Client: The target is acyl carrier protein.

Target sequence: MTEKEIFDRIVTIIQERQGEDFVVTESLSLKDDLDADSVDLMEFILTLEDEFSIEISDEEIDQLQSVGDVVKIIQGK

Starting minibinder: SAADEERERRRVLIDKILVVGRAELALRRGEPVDFHEVVRRQGFSEAMVEAIEEIKREAPELTIFRFISRLKRRLEPLQ

The predicted pose of the binder on its target:
């Protein structure tokens, strides 16, 4: 998948929770801009694993900060 | 279809794991949660409950992220 295709699917996933008009950029903070606690973030991560049929390692999860970080991780799988 | 059924089973497992993760987070926040009752109500297999209990004993050394990730890693093969 291209970066754009990955990003667009992530946007859909975030907007399902936040609303269709929610603006998603690569710099969007997963913690701060989504008002997500740790379980909410893990729900998002597990949704990504299922959507893209990938495994995101503990080390990768620890380092995630933004939507752009997620795109790079998925692209590298 | 077989693919649809697999996807549904995986979704059900993920939902159960998140319920358990939410219970652990609540305990860390000081809420009066009966963790074992939460696990029991989800209807995990006996093998899965054993794995959850092992992971629960490790929980003080794990972030919530790693706790939930470890649940997924340990329970998926038992599905």

Consultant: Every structure and binding outcome here is a prediction, with no measurement behind it.

Client: Gain, loss or no change from R66K?

Consultant: A predicted loss. On binder helix 4, R66 rests against target D58 and forms a salt bridge with D62. Lysine keeps the bridge but loses D58, so arginine's broader tip may offer something beyond charge. R66 stays.

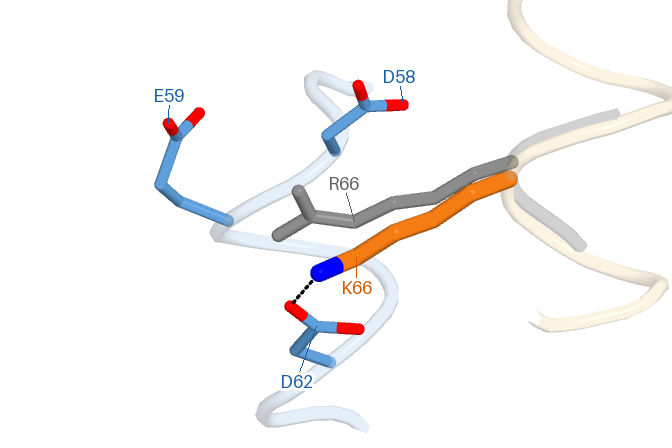
R66K beside target D58, E59 and D62, with the old side chain gray, the new one orange and target residues blue. In every panel, a dashed line is a polar contact in that particular model; a bond that most other predictions lack is treated as absent in the text.

Client: Characterise the effect of I14R+E76L on binding.

Consultant: Favourable: predicted binding improves. On binder helix 1, R14 keeps isoleucine's contact with target L46, reaches T47 and pairs with D50. Position 76 on helix 4 has no lasting contact either way. Arginine plausibly suits a hydrophobic patch bordered by acid, but neither edit is tested alone. Both carry forward.

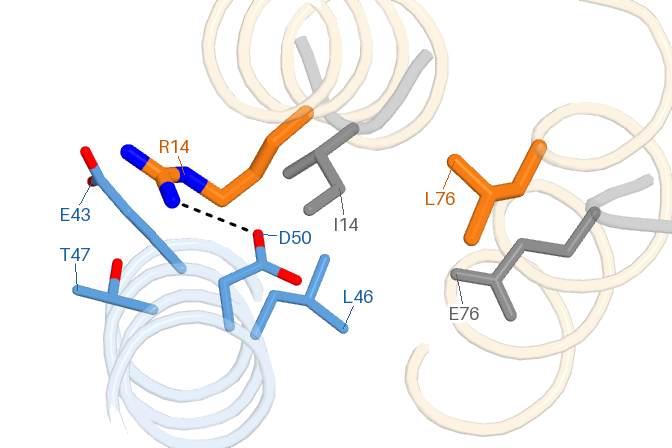
I14R+E76L, with target E43, L46, T47 and D50.

Client: Does R14I+I68A strengthen binding?

Consultant: No, modelled binding gets far weaker, so neither edit is kept. Binder I14 touches target L46 and D50 but cannot form a salt bridge. On helix 4, A68 still meets target M42 but loses V39, and binder R22 loses its bridge to target D37. Thinner hydrophobic packing and lost charge pairing may both contribute.

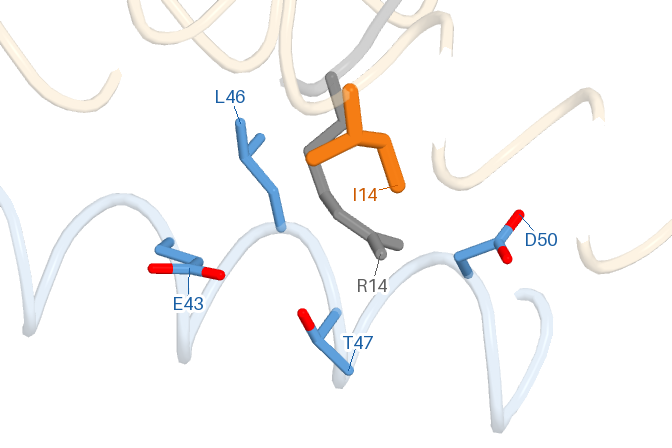
R14I near target L46, T47 and D50.

Client: Is the effect of R22Y+V49A+F65A on affinity positive, negative or null?

Consultant: Strongly negative in the prediction, with no reliable placement of the binder. The mutant removes R22, which pairs with target D37 and D40, and the F65 ring, which lies against target S38, L41, M42 and I61. Binder V49, on helix 3, has no regular contact to lose. The blame cannot be divided, and all three edits are dropped.

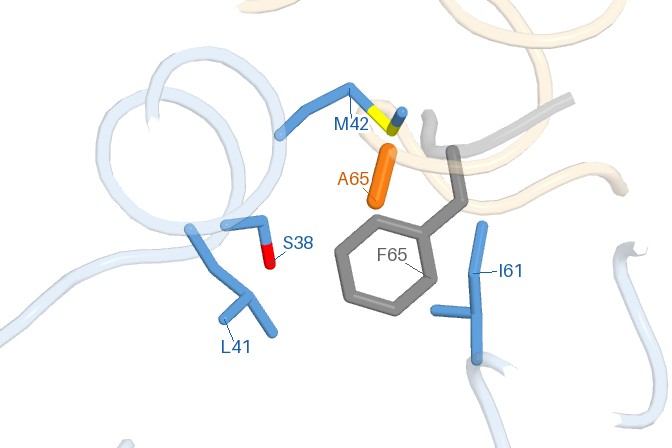
F65A with target S38, L41, M42 and I61.

Client: Gain, loss or no change from R66M?

Consultant: A computed loss. In the best design so far, R66 forms a salt bridge with target D58, whereas uncharged methionine finds no stable partner. Since lysine also falls short, this acidic patch seems to favour both arginine's charge and its shape.

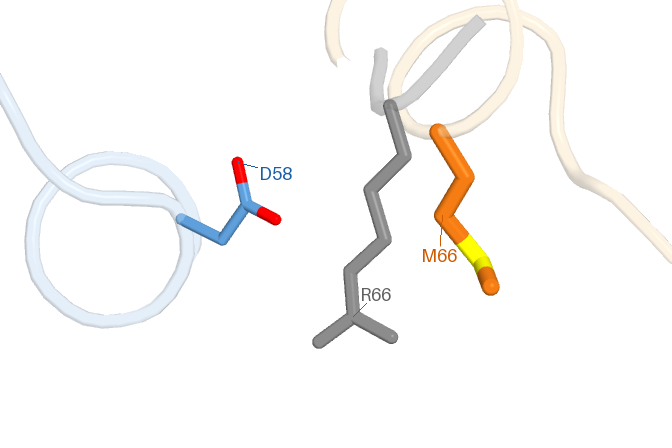
R66M beside target D58.

Client: How would you characterise G21L+H36L?

Consultant: Very unfavourable: predicted binding suffers badly, and the bound arrangement becomes uncertain. Binder G21, on helix 1, just grazes target V39, while H36 on helix 2 makes no consistent contact. Leucine may be too bulky where helix 1 approaches the target, though an effect of H36L cannot be excluded. Neither is kept.

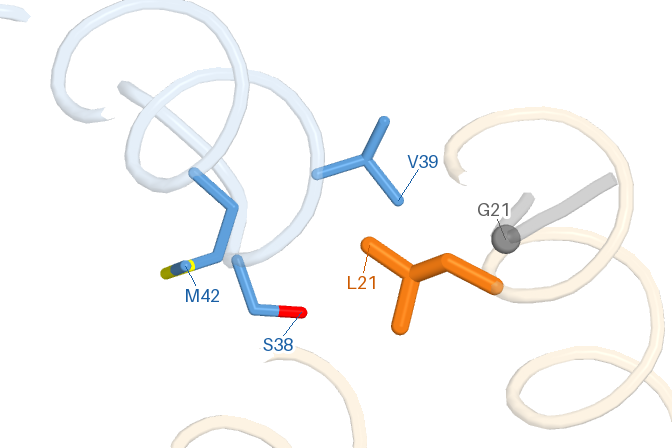
G21L near target S38, V39 and M42.

Client: Does F65P strengthen binding?

Consultant: Yes, it strengthens predicted binding and carries forward. Proline keeps target S38 and M42 but gives up L41 and I61, while binder I17 gains contact with target L46. Proline's rigid backbone might suit this early part of helix 4, but the contacts alone do not explain the gain.

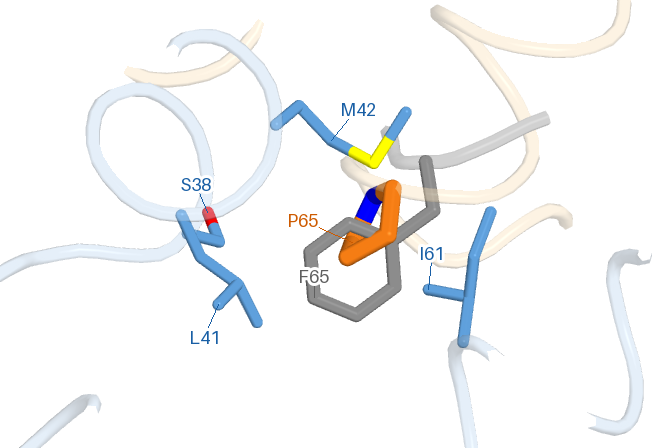
F65P with target S38, L41, M42 and I61.

Client: Is H36A+K56Y+K72H positive, negative or null for affinity?

Consultant: Essentially null, as modelled. On binder helix 4, H72 exchanges lysine's bridge to target E49 for packing against L46. Binder positions 36 and 56 remain without steady partners. Elsewhere, binder R10 and R73 pick up target D50 and E55, while I17 and L18 let go of target L46. These shifts may cancel, and the mutant is set aside.

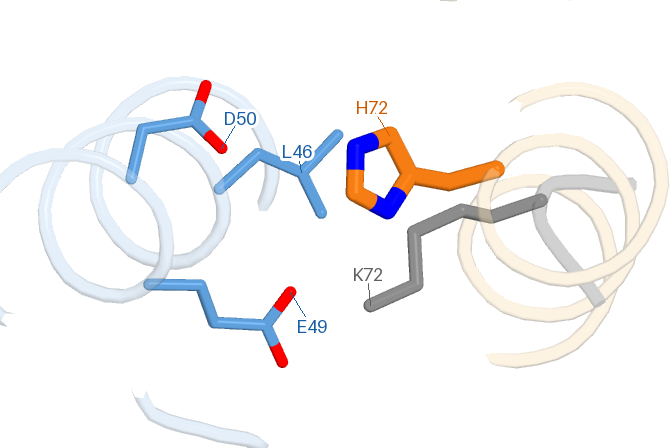
K72H near target L46, E49 and D50.

Client: Gain, loss or no change from R14E+R22Q?

Consultant: No real change is predicted, and neither edit is adopted. Binder E14 still lies against target L46, although its charge now sits near the similarly negative D50. Binder Q22 loses the bridges to target D37 and D40, and I17 loses target L46. The contacts do not explain this tolerance, but it suggests those helix 1 salt bridges are dispensable.

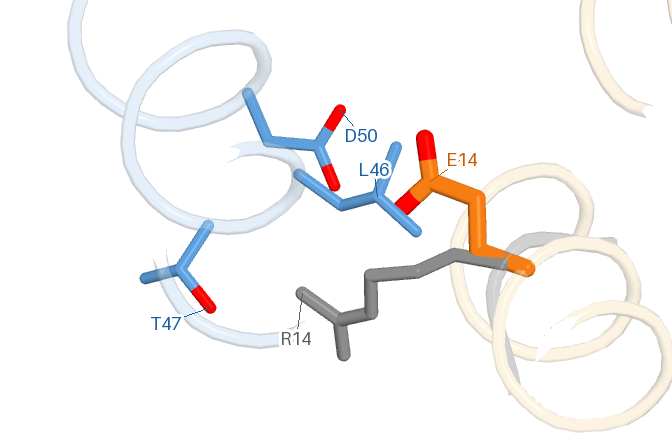
R14E beside target L46, T47 and D50.

Client: Characterise the effect of R14A+I17R.

Consultant: Strongly unfavourable: the prediction yields no dependable complex. In the best design so far, R14 and I17 both cover target L46, and R14 pairs with target D50. Shortening one and putting a charge on the other may leave that leucine poorly covered. Both edits are discarded.

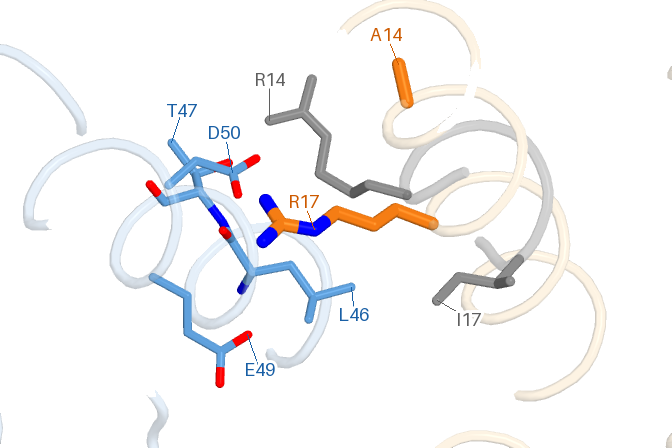
R14A+I17R laid onto the earlier design's pose, with target L46, T47, E49 and D50.

Client: Does R11Q+R14Q+K72H strengthen binding?

Consultant: No, expected binding stays about the same, so nothing carries forward. Binder Q14 and H72 touch target L46 without the former bridges to D50 and E49, and position 11 has no firm contact either way. Binder I17 and L18 lose some packing, but R10 pairs with target D50 and R73 hydrogen-bonds to the backbone of target I56, which may compensate.

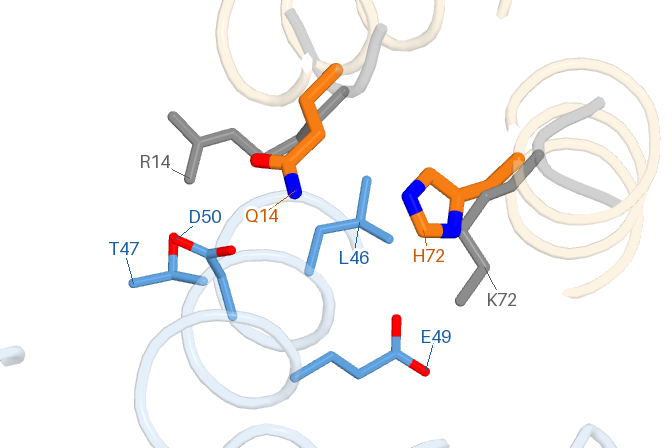
R14Q+K72H with target L46, T47, E49 and D50.

Client: Is the effect of R29M positive, negative or null?

Consultant: Null, by prediction. R29 on binder helix 1 only brushes target D37, so there is probably little to lose when methionine drops that contact. Binder R10 and K72 gain bridges to target D50 and binder I17 leaves target L46, with no clear net effect. R29 stays.

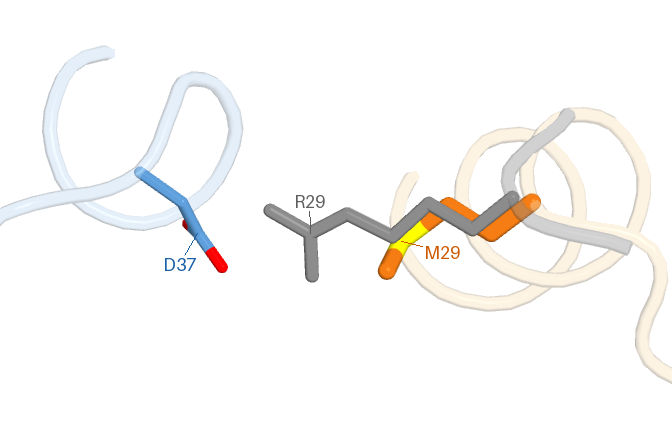
R29M near target D37.

Client: Gain, loss or no change from R73L?

Consultant: No appreciable change in computed binding. Leucine removes the salt bridge from R73 on binder helix 4 to target D58 and makes no lasting contact itself. Binder I17 again loses target L46. Neither interaction appears essential, though R73 is retained.

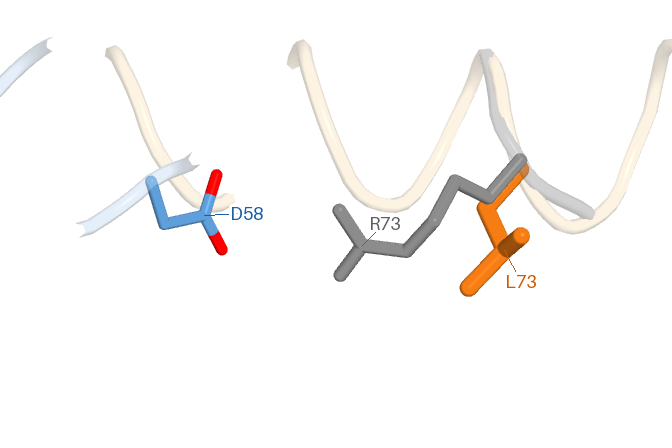
R73L beside target D58.

Client: How would you characterise R14L+A26G+P65E?

Consultant: Favourable: modelled binding improves. Binder E65 keeps target S38 and M42, adds a hydrogen bond to S38, reaches I61 and forms a salt bridge with K31. Glutamate seems to fit because its carbon stem can pack while its carboxylate meets polar partners. Binder L14 holds target L46 without the D50 bridge, position 26 has no steady contact, and R73 gains target E55. No edit can take sole credit, and all three enter the best design so far.

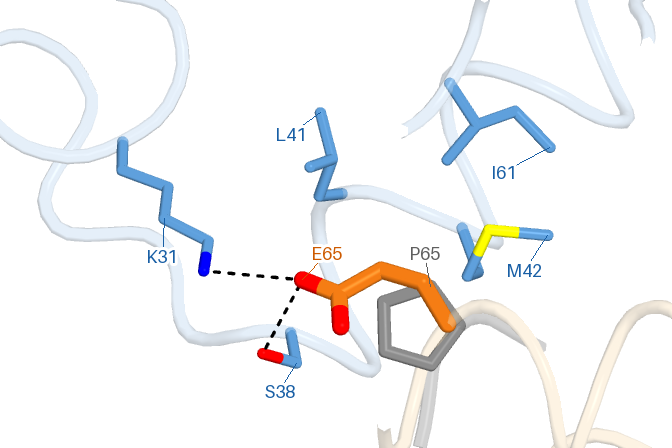
P65E with target K31, S38, M42 and I61.

Client: Does E65V strengthen binding?

Consultant: No, predicted binding gets weaker. Valine still packs against target M42 and I61 but loses the K31 bridge and S38 hydrogen bond, and binder R73 parts from target E55. This single edit supports the idea that glutamate's polar end matters here. E65 stays.

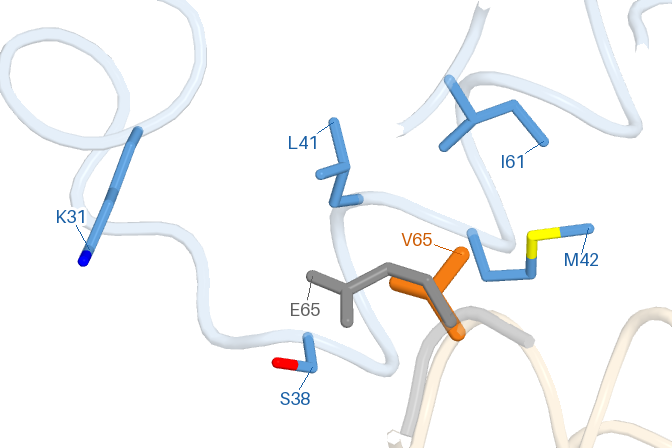
E65V with target K31, S38, M42 and I61.

Client: Is R22G positive, negative or null for affinity?

Consultant: About null in the model. Binder R22 bridges to target D37 and D40 and leans on V39, whereas glycine merely skims V39. The contacts would suggest a loss, but exposed salt bridges often add little because water also satisfies the separated charges. The edit is not adopted.

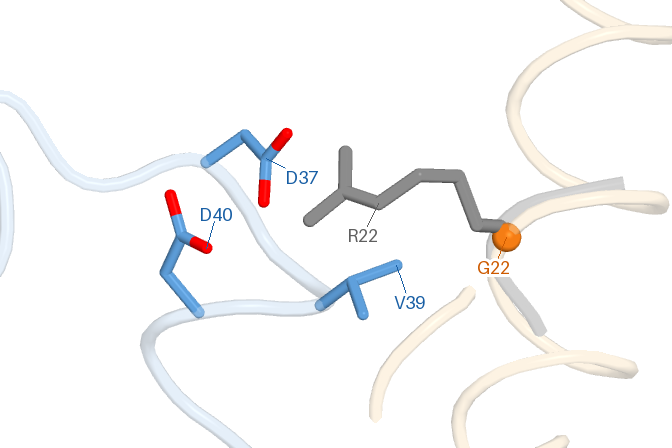
R22G near target D37, V39 and D40.

Client: Gain, loss or no change from R10G+G21Q+K72E?

Consultant: A large predicted loss, with no trustworthy docking arrangement. Binder R10 has only glancing contact with target E49 and D50, as G21 does with target V39, while K72 pairs with target E49. Glutamine could crowd V39, glutamate could repel E49, and the new glycine could loosen helix 1. These possibilities cannot be separated, and the mutant is dropped.

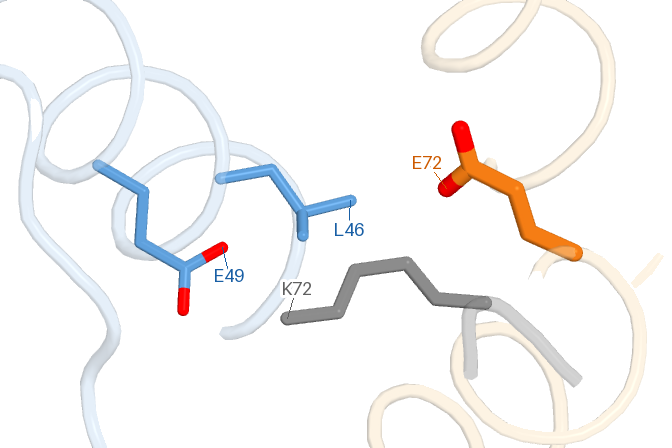
K72E laid onto the earlier design's pose, with target L46 and E49.

Client: Characterise the effect of R11I+L18R+R66T.

Consultant: Very unfavourable: computed binding suffers greatly. L18 on binder helix 1 sits against target M42, E43 and L46, and arginine keeps only E43. Binder T66 loses the bridge to target D62, and I11 loses a faint touch on target D50. Binder K72 and R73 gain contacts, apparently too little to offset the lost packing and pairing. None of the edits is kept.

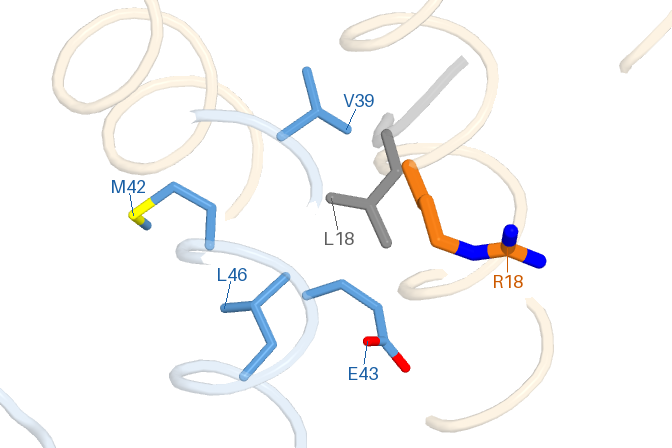
L18R with target V39, M42, E43 and L46.

Client: Does K72L strengthen binding?

Consultant: No, it is predicted to weaken it, so K72 stays. Leucine trades the bridge to target E49 for contact with L46, and binder L18 loses target M42 and L46. Histidine makes a similar trade without a net penalty in the earlier combined mutants, so the cost may include disturbed L18 packing as well as lost charge.

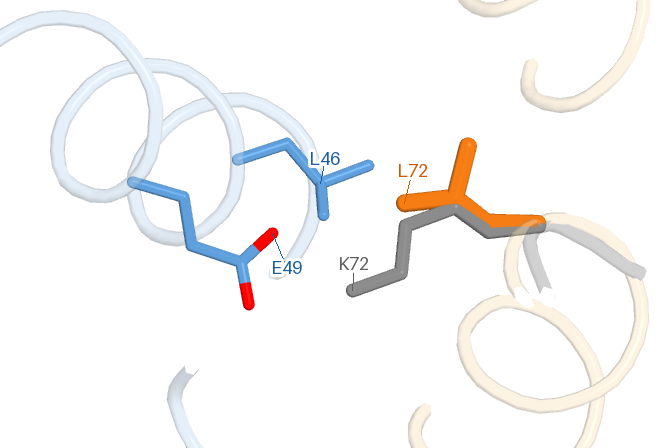
K72L beside target L46 and E49.

Client: Which design is best overall?

Consultant: The one carrying I14L+A26G+F65E+E76L relative to the start. It is predicted to bind far better, and its interface is modelled with confidence.

Final sequence: SAADEERERRRVLLDKILVVGRAELGLRRGEPVDFHEVVRRQGFSEAMVEAIEEIKREAPELTIERFISRLKRRLLPLQ

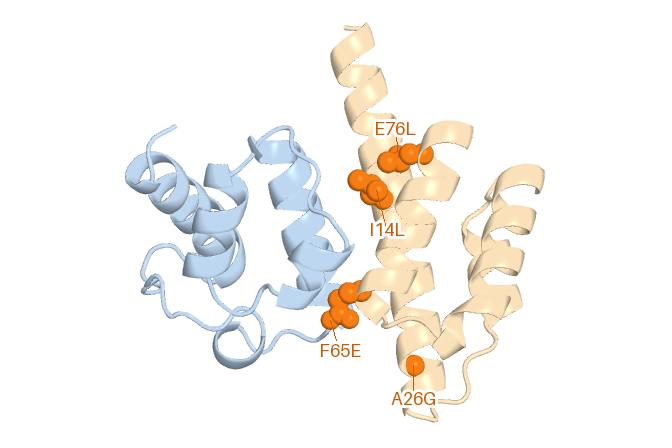
The final complex, with the target pale blue, the binder pale orange and side chains that differ from the start as orange spheres.

Client: What does this target want from a binder?

Consultant: The predictions favour a hydrophobic centre on helices 1 and 4, with binder L14, L18, L25 and I68 covering target V39, M42 and L46. Position 14 accepts varied side chains that reach L46. Around that centre, they favour specific polar partners on helix 4: glutamate at 65 for target K31 and S38, arginine at 66 for target D58 or D62, and lysine over leucine at 72, facing target E49. Binder R22, R29 and R73 can each be replaced at little predicted cost.

Single edits argue against valine at 65, lysine or methionine at 66, and leucine at 72. Enlarging binder G21, shrinking I68, or putting arginine at 17 or 18 also looks risky, though those warnings come only from mutants with several edits.